# Shaping a minibinder for a transthyretin-like protein

How can a small protein grip an exposed strand edge flanked by hydrophobic and charged groups? Backbone hydrogen bonds can align the partners, but the side chains must also fit together and make up for the water they displace. Our target is a transthyretin-like family protein from *Panagrellus redivivus*, and our binder has 94 residues.

Target sequence: MKLHVVLLVVAFQLVSADERKFYAIKGRIFCNGAVIPKFVFKTVEHDTFKDDVREYYAYQSTIDLEAFDDDGFFNFDLELELIIPFKCGSCQGAIVRNIGTNYQFDSLAAAQSNVYRFGDIELSKLCRYFFSY

Starting binder: MIKAKVPLGLDFEIYVDEKGRIFIVVEESKDEPVIFWNNDVSDDDMPYDFLYKLSKKEKPNTVKNLGNYEVVKVEEKEDEDGKYLEIVLEKKKQ

Modelled complex:
Amino acid sequence: MKLHVVLLVVAFQLVSADERKFYAIKGRIFCNGAVIPKFVFKTVEHDTFKDDVREYYAYQSTIDLEAFDDDGFFNFDLELELIIPFKCGSCQGAIVRNIGTNYQFDSLAAAQSNVYRFGDIELSKLCRYFFSY
Amino acid sequence: MIKAKVPLGLDFEIYVDEKGRIFIVVEESKDEPVIFWNNDVSDDDMPYDFLYKLSKKEKPNTVKNLGNYEVVKVEEKEDEDGKYLEIVLEKKKQ
């Protein structure tokens, strides 16, 4: 009876300690060549049972994120997405990017050496696919 | 009348959700979609439900389900940036 409790505690501690995945994301977005002072972006880690959704603010057109996920389950590094909602003039939409497992690491130092970079995106060029009334 | 403009040769899909929002998903590069929609929305009403389904690659795609909208015209056009499709959608009349 007491042995069951000890095994559960040890298993829990080991899983928590060894399951972190780190990632780094860099890039910029612009509207008609202009700097965007502030915008929202999100990361979503898809889990079979529950998504882990995190919200961030970016400033001066720049995403520069270092983060980790401490979900210690078998499919924990499977589905990481970056979502950048935007509005540029009358155009509104979202940029969606898959952050593959080749950008997810067991240490921050490794993530900092292998940054997911989406470059510079000019939203007005994307807005060629927009609605009008 | 709503007009969508899609450069010729790009893959795209049009969706309408349960709230009547129209989405165009365009994939300029593999696994790099950009999504556009026709509603002006607040941060509280952002279509994250649609975006999360798309990122899971769960296509809510019934090509036949445009909700209260119908395609009334598809026309190839050309401007200074090249050839494109103009897709005209109108709300169904009662």
């Amino acid at each position: 009876m007491k042995l069951h409790v000890v095994l559960l505690v040890v298993a829990f501690q080991l899983v928590s300690a060894d399951e972190r995945k780190f990632y780094a994301i860099k890039g910029r977005i612009f509207c008609n060549g202009a700097v965007i002072p502030k915008f929202v972006f999100k990361t979503v880690e898809h889990d079979t049972f529950k998504d882990d959704v995190r919200e961030y603010y970016a400033y001066q057109s720049t995403i520069d994120l270092e983060a980790f996920d401490d979900d210690g389950f078998f499919n924990f590094d499977l589905e990481l997405e970056l979502i950048i909602p935007f509005k540029c003039g009358s155009c509104q939409g979202a940029i969606v990017r898959n952050i593959g497992t080749n950008y997810q690491f067991d240490s921050l130092a490794a993530a900092q050496s292998n940054v997911y970079r989406f470059g510079d995106i000019e939203l007005s060029k994307l807005c060629r696919y927009f609605f009008s009334y | 009348m709503i007009k969508a403009k899609v450069p010729l040769g790009l893959d795209f899909e049009i969706y309408v959700d349960e709230k009547g929002r129209i989405f165009i998903v365009v994939e300029e590069s593999k696994d790099e979609p950009v999504i556009f929609w026709n509603n002006d929305v607040s941060d509280d009403d952002m279509p994250y439900d649609f975006l999360y389904k798309l990122s899971k690659k769960e296509k809510p795609n019934t090509v036949k389900n445009l909700g209260n909208y119908e395609v009334v015209k598809v026309e190839e056009k050309e401007d200074e940036d090249g050839k494109y499709l103009e897709i005209v959608l109108e709300k169904k009349k009662q």

Every structure and every effect on binding here comes from computation, not experiment. Each candidate is compared with the parent sequence, the best design so far, and its replacements carry forward only if it improves on that parent. Residues are the binder's unless assigned to the target.

## I35M/F36V

Q: In strand 4, Ile35 pairs its backbone with target Ala94, while Phe36 nestles among target Phe86, Cys91, Leu126, Cys127 and Tyr129. Is the I35M/F36V candidate a stronger or weaker binder?

A: Far weaker, by prediction. No reliable bound arrangement emerges. Valine may be too short to fill the hydrophobic pocket, though Met35 could share the blame.

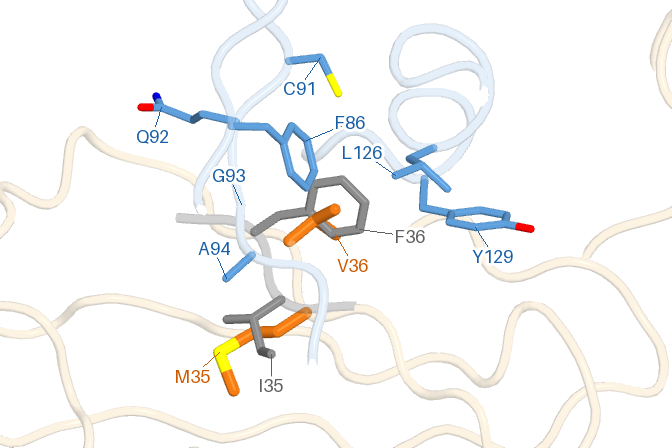
F36V and I35M near target Phe86, Cys91 and Leu126, with old side chains gray, new ones orange and target residues blue. Here and below, any dashes link polar atoms that lie close in one sampled model; the text counts only contacts that most of the models share.

## D40L/Y52G

Q: Loop residue Asp40 forms a salt bridge with target Lys87, and Tyr52 in helix 1 rests on target Val44, Val53 and Ile83. Is D40L/Y52G harmful or helpful?

A: Neither, apparently, in the model. Both new residues only graze the target, but Ser55 reaches target Val96 and Lys56 bridges to target Glu81, perhaps compensating.

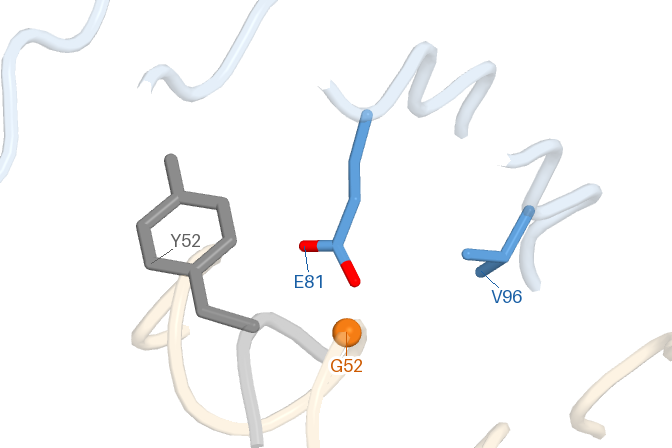
Y52G near target Glu81 and Val96, with the old binder laid onto the new pose.

## K5L/N39P

Q: Lys5 in strand 1 brushes target Arg128, Tyr129 and Phe130; loop residue Asn39 makes a backbone hydrogen bond to target Gln92. Is this binder improved by K5L/N39P?

A: It appears so: predicted binding improves, and this becomes the parent sequence. Leu5 brushes the same residues, and Pro39 skims target Tyr133. These contacts explain little, though proline may usefully stiffen the loop.

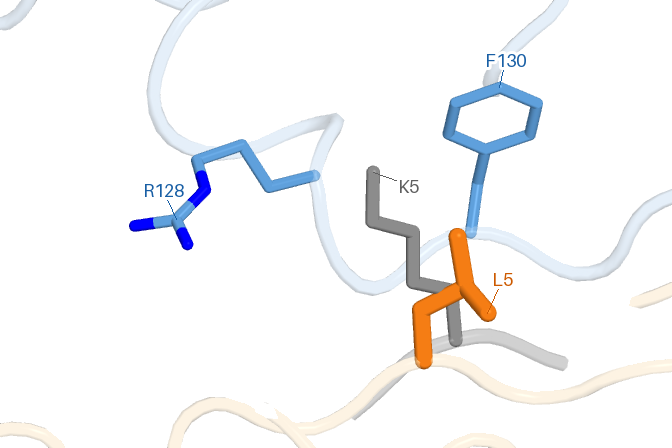
K5L beside target Arg128 and Phe130.

## V34L/Y52F

Q: Val34 in strand 4 contacts target Phe86 and Leu126, while Tyr52 now also hydrogen-bonds to target Lys42. Does the V34L/Y52F candidate bind less well than the parent sequence?

A: Yes, much less well, as computed. Leu34 trades target Phe86 for Ile95, and Phe52, lacking a hydroxyl, shifts to target His46 and Glu81. Since an earlier candidate tolerates glycine at 52, poor fit of Leu34 is a plausible but unproven cause.

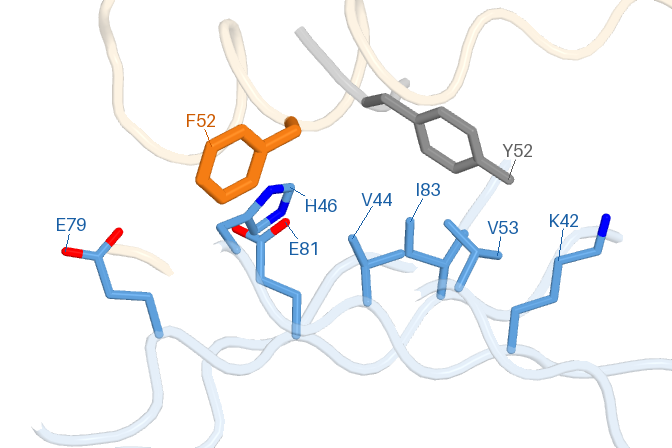
Y52F among target Lys42, His46, Glu81 and Ile83.

## V26A/D40E

Q: Val26 in strand 3 lies against target Tyr129, and Asp40 against target Gln92. What does V26A/D40E do to complex formation?

A: It is predicted to be strongly disfavoured. Ala26 has no lasting contact, Glu40 scarcely reaches the target, and strand 4 loses its packing against target Val96. Shortening residue 26 may leave target Tyr129 poorly supported.

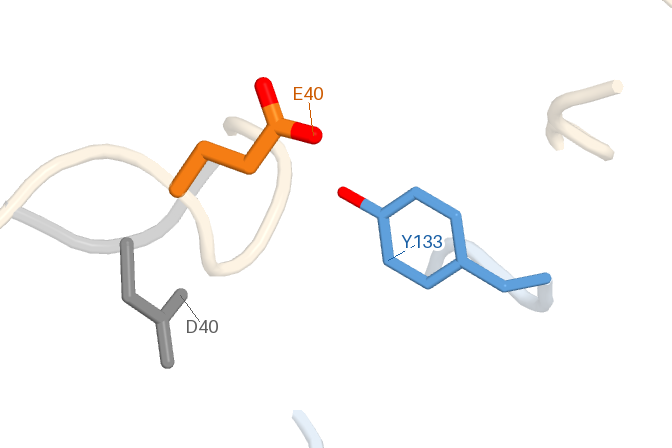
D40E near target Tyr133, with the old binder laid onto the new pose.

## P33T/N38P

Q: Pro33 in strand 4 pairs with target Val96, and loop residue Asn38 contacts target Phe131 and Tyr133. Is the effect of P33T/N38P on affinity positive, negative or null?

A: Positive, by prediction, so both replacements carry forward. Thr33 keeps the pairing, Pro38 adds a backbone hydrogen bond to target Gln92, and Asp31 pairs with target Asn98. Threonine supplies the backbone NH that proline lacks and probably suits a strand better, while proline may steady the loop.

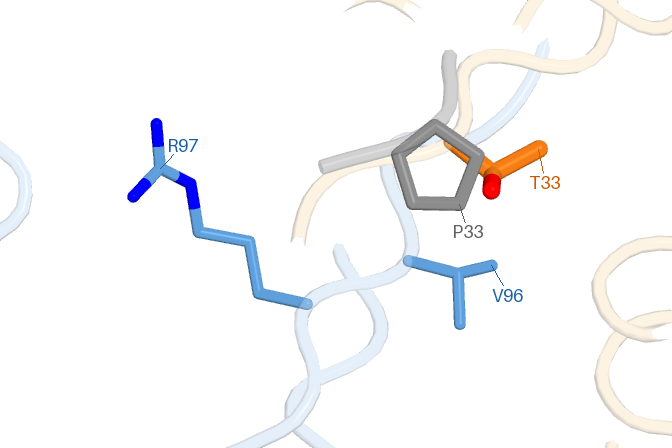
P33T beside target Val96 and Arg97.

## L5F/W37Y

Q: Leu5 now touches target Tyr129 and pairs with target Phe130. Trp37 in strand 4 covers target Gln92, Gly93 and Ala94. Does L5F/W37Y make a stronger or weaker binder?

A: Weaker, in the model. Phe5 loses the backbone pairing. Tyr37 gains a hydrogen bond to target Gly93 but leaves target Ala94, suggesting that the bond cannot make up for the losses.

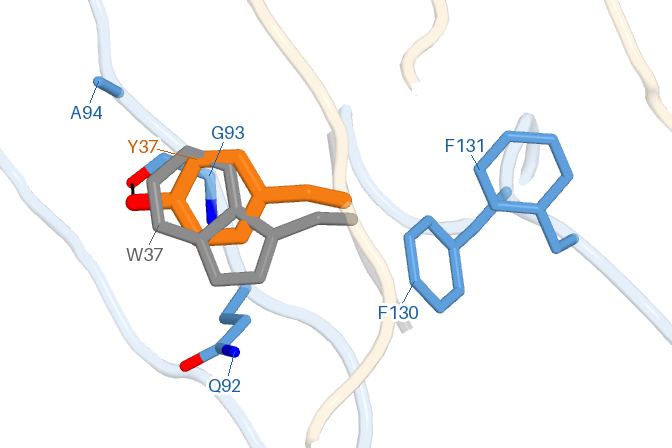
W37Y over target Gln92, Gly93 and Ala94.

## T33V/Y48D

Q: Thr33 pairs with target Val96, and Tyr48 in helix 1 leans on target Lys42 and Val53. Is T33V/Y48D harmful or helpful?

A: Apparently neither; computed binding is about the same. Valine, shaped like threonine, preserves the pairing, and Asp48 still touches target Val53. The ring at 48 seems dispensable.

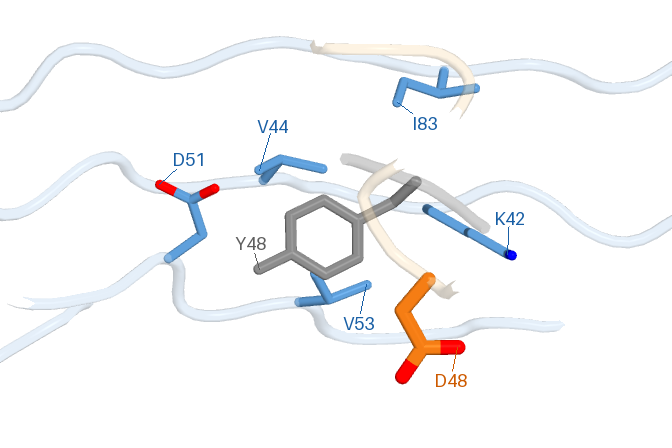
Y48D near target Lys42, Asp51 and Val53.

## W37F/P39S

Q: Trp37 spans target Gln92 to Ala94, while Pro39 now hydrogen-bonds through its backbone to target Gln92 and touches target Tyr133. Does W37F/P39S improve this binder?

A: It appears not; predicted binding worsens sharply. Phe37 falls short of target Ala94, and Ser39 only grazes target Gln92. A smaller ring and a looser loop may both contribute.

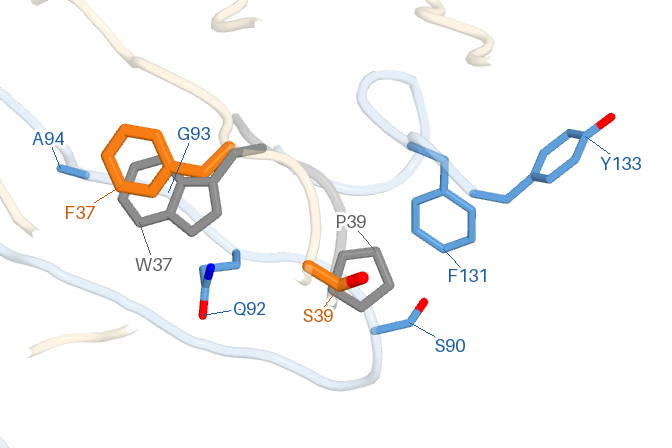
W37F and P39S near target Gln92, Ala94 and Tyr133.

## T33W/F36W

Q: Thr33 holds target Val96 through its backbone, and Phe36 occupies the pocket of target Phe86, Cys91, Leu126, Cys127 and Phe130. Does the T33W/F36W candidate bind less well?

A: Yes, it is expected to. Trp33 adds packing, but Trp36 loses target Phe86 and both cysteines, and Glu32 loses its salt bridge to target Arg97. The indole may be too bulky for the pocket.

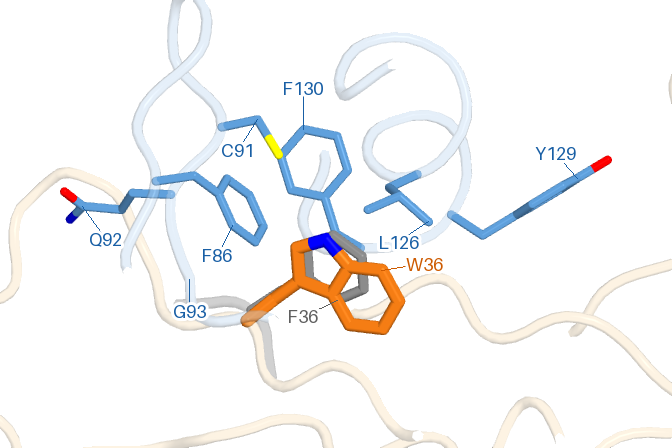
F36W among target Phe86, Cys91, Leu126 and Phe130.

## K3I/V6F

Q: In strand 1, Lys3 pairs with target Ser132, while Val6 lightly touches target Tyr129. How does K3I/V6F affect complex formation?

A: It is predicted to be disfavoured. Phe6 settles against target Tyr129, but Ile3 loses the backbone pairing. The extra hydrophobic contact apparently fails to repay a loosened strand.

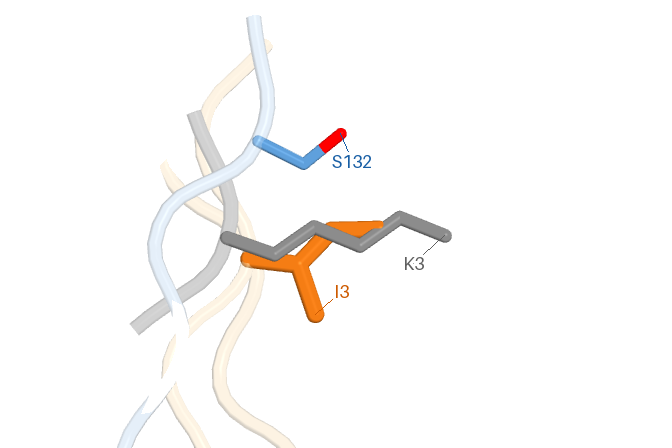
K3I beside target Ser132.

## F36M/Y48D

Q: Phe36 sits in its hydrophobic pocket, and Tyr48 rests on target Lys42 and Val53. Is the effect of F36M/Y48D on affinity positive, negative or null?

A: Positive, as computed, and this becomes the parent sequence. Met36 retains the pocket contacts, and Asp48 forms a salt bridge with target Lys42. Y48D changes little alongside T33V, which hints that flexible methionine fits better, but neither replacement is tested alone.

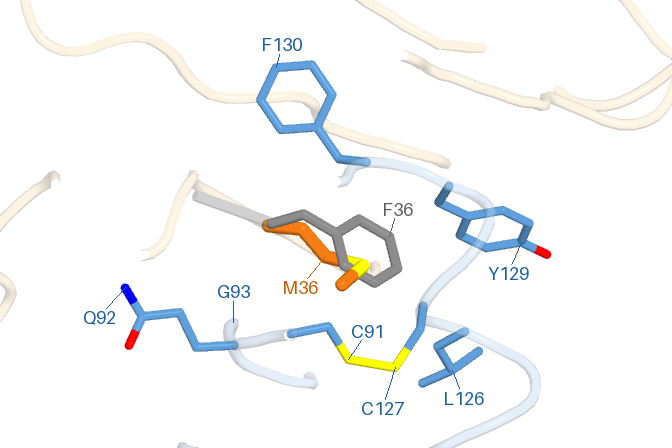
F36M among target Cys91, Leu126, Cys127 and Phe130.

## A4Y/D31E

Q: Ala4 in strand 1 touches target Phe130; loop residue Asp31 pairs with target Asn98 and hydrogen-bonds to target Tyr116. Is the A4Y/D31E candidate stronger or weaker?

A: Neither; it is predicted to be on par with the parent sequence. Tyr4 keeps the packing, and Glu31 keeps the pairing while losing the bond to target Tyr116. The backbone contact may matter more here.

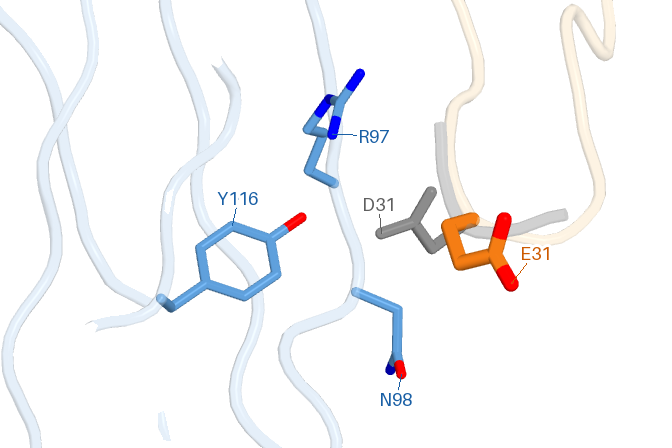
D31E near target Arg97, Asn98 and Tyr116.

## T33L/M36I

Q: Thr33 pairs with target Val96, and Met36 reaches target Phe86, Cys91, Leu126, Cys127 and Phe130. Is T33L/M36I harmful or helpful?

A: Very harmful, the model suggests. Leu33 maintains the pairing, but Ile36 contacts only target Phe86 and Tyr129. As with valine earlier, branching next to the backbone may prevent a deep fit.

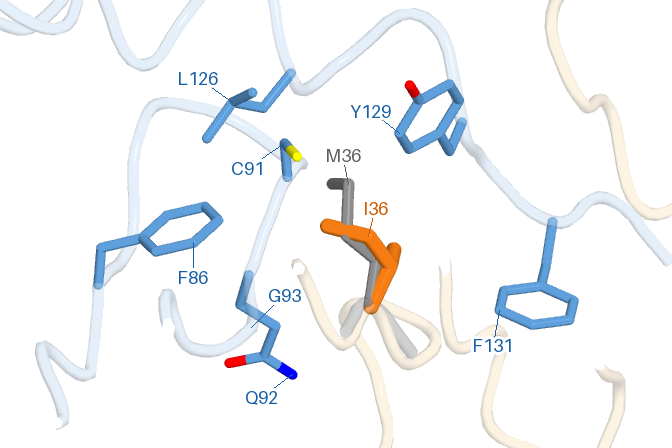
M36I among target Phe86, Cys91, Leu126 and Tyr129.

## E28F/T33Y

Q: Glu28 in strand 3 lies against target Tyr129 and hydrogen-bonds to it, while Thr33 pairs with target Val96. Is this binder improved by E28F/T33Y?

A: It appears not; modelled binding worsens. Tyr33 adds a hydrogen bond to target Glu81, but Phe28 loses target Tyr129, as does Val26. That tyrosine probably benefits from a polar partner.

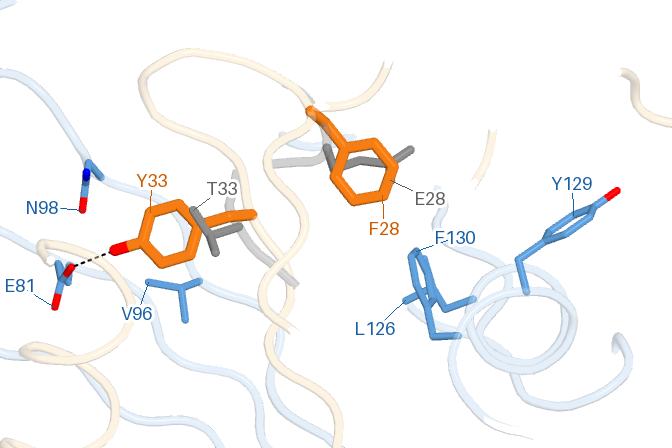
T33Y and E28F near target Glu81, Val96 and Tyr129.

## W37M/D43N

Q: Trp37 covers target Gln92 to Ala94, and loop residue Asp43 skims target Lys87 and Gln92. Does the W37M/D43N candidate bind less well?

A: Yes, less well, by prediction. Met37 touches the same residues, Asn43 has no persistent contact, and strand 1 loses some packing. Methionine may be a poor substitute for a broad, flat ring, though the lost charge could also matter.

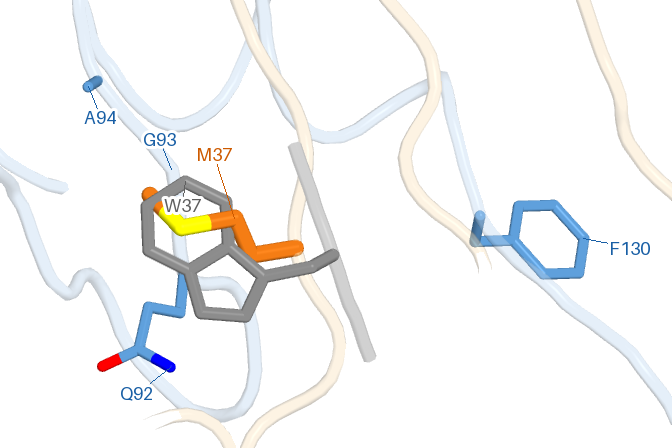
W37M over target Gln92, Gly93 and Ala94.

## What this target wants

The best design is the F36M/Y48D candidate, carrying K5L/P33T/F36M/N38P/N39P/Y48D in all. It is predicted to bind far better than the start, with a confidently modelled interface.

Final binder: MIKALVPLGLDFEIYVDEKGRIFIVVEESKDETVIMWPPDVSDDDMPDDFLYKLSKKEKPNTVKNLGNYEVVKVEEKEDEDGKYLEIVLEKKKQ

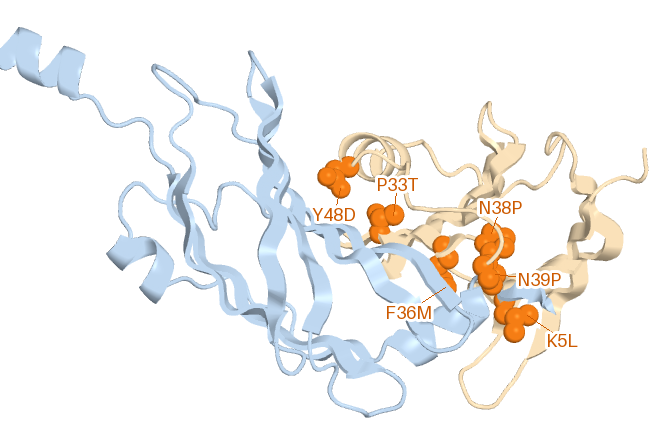
The final complex, with the target pale blue, the binder pale orange and side chains that differ from the start as orange spheres.

The predictions favour backbone pairing along two stretches: binder positions 31 to 37 against target Asn98 to Gln92, and binder strand 1 against the target's C-terminal tail. At position 36 they favour methionine or phenylalanine, which reach into the pocket around target Phe86 and Leu126. At 37 they favour tryptophan, lying across target Gly93 and its neighbours.

Around this core, the favoured design keeps Val26, Glu28 and Val34 against target Tyr129, a compact strand-forming residue at 33, prolines at 38 and 39, and an acid at 48 facing target Lys42.

Because the replacements come in pairs, these preferences remain inferences. The predictions argue against valine, isoleucine or tryptophan at 36, smaller side chains at 37, and hydrophobic bulk gained at the cost of backbone pairing or the hydrogen bond to target Tyr129.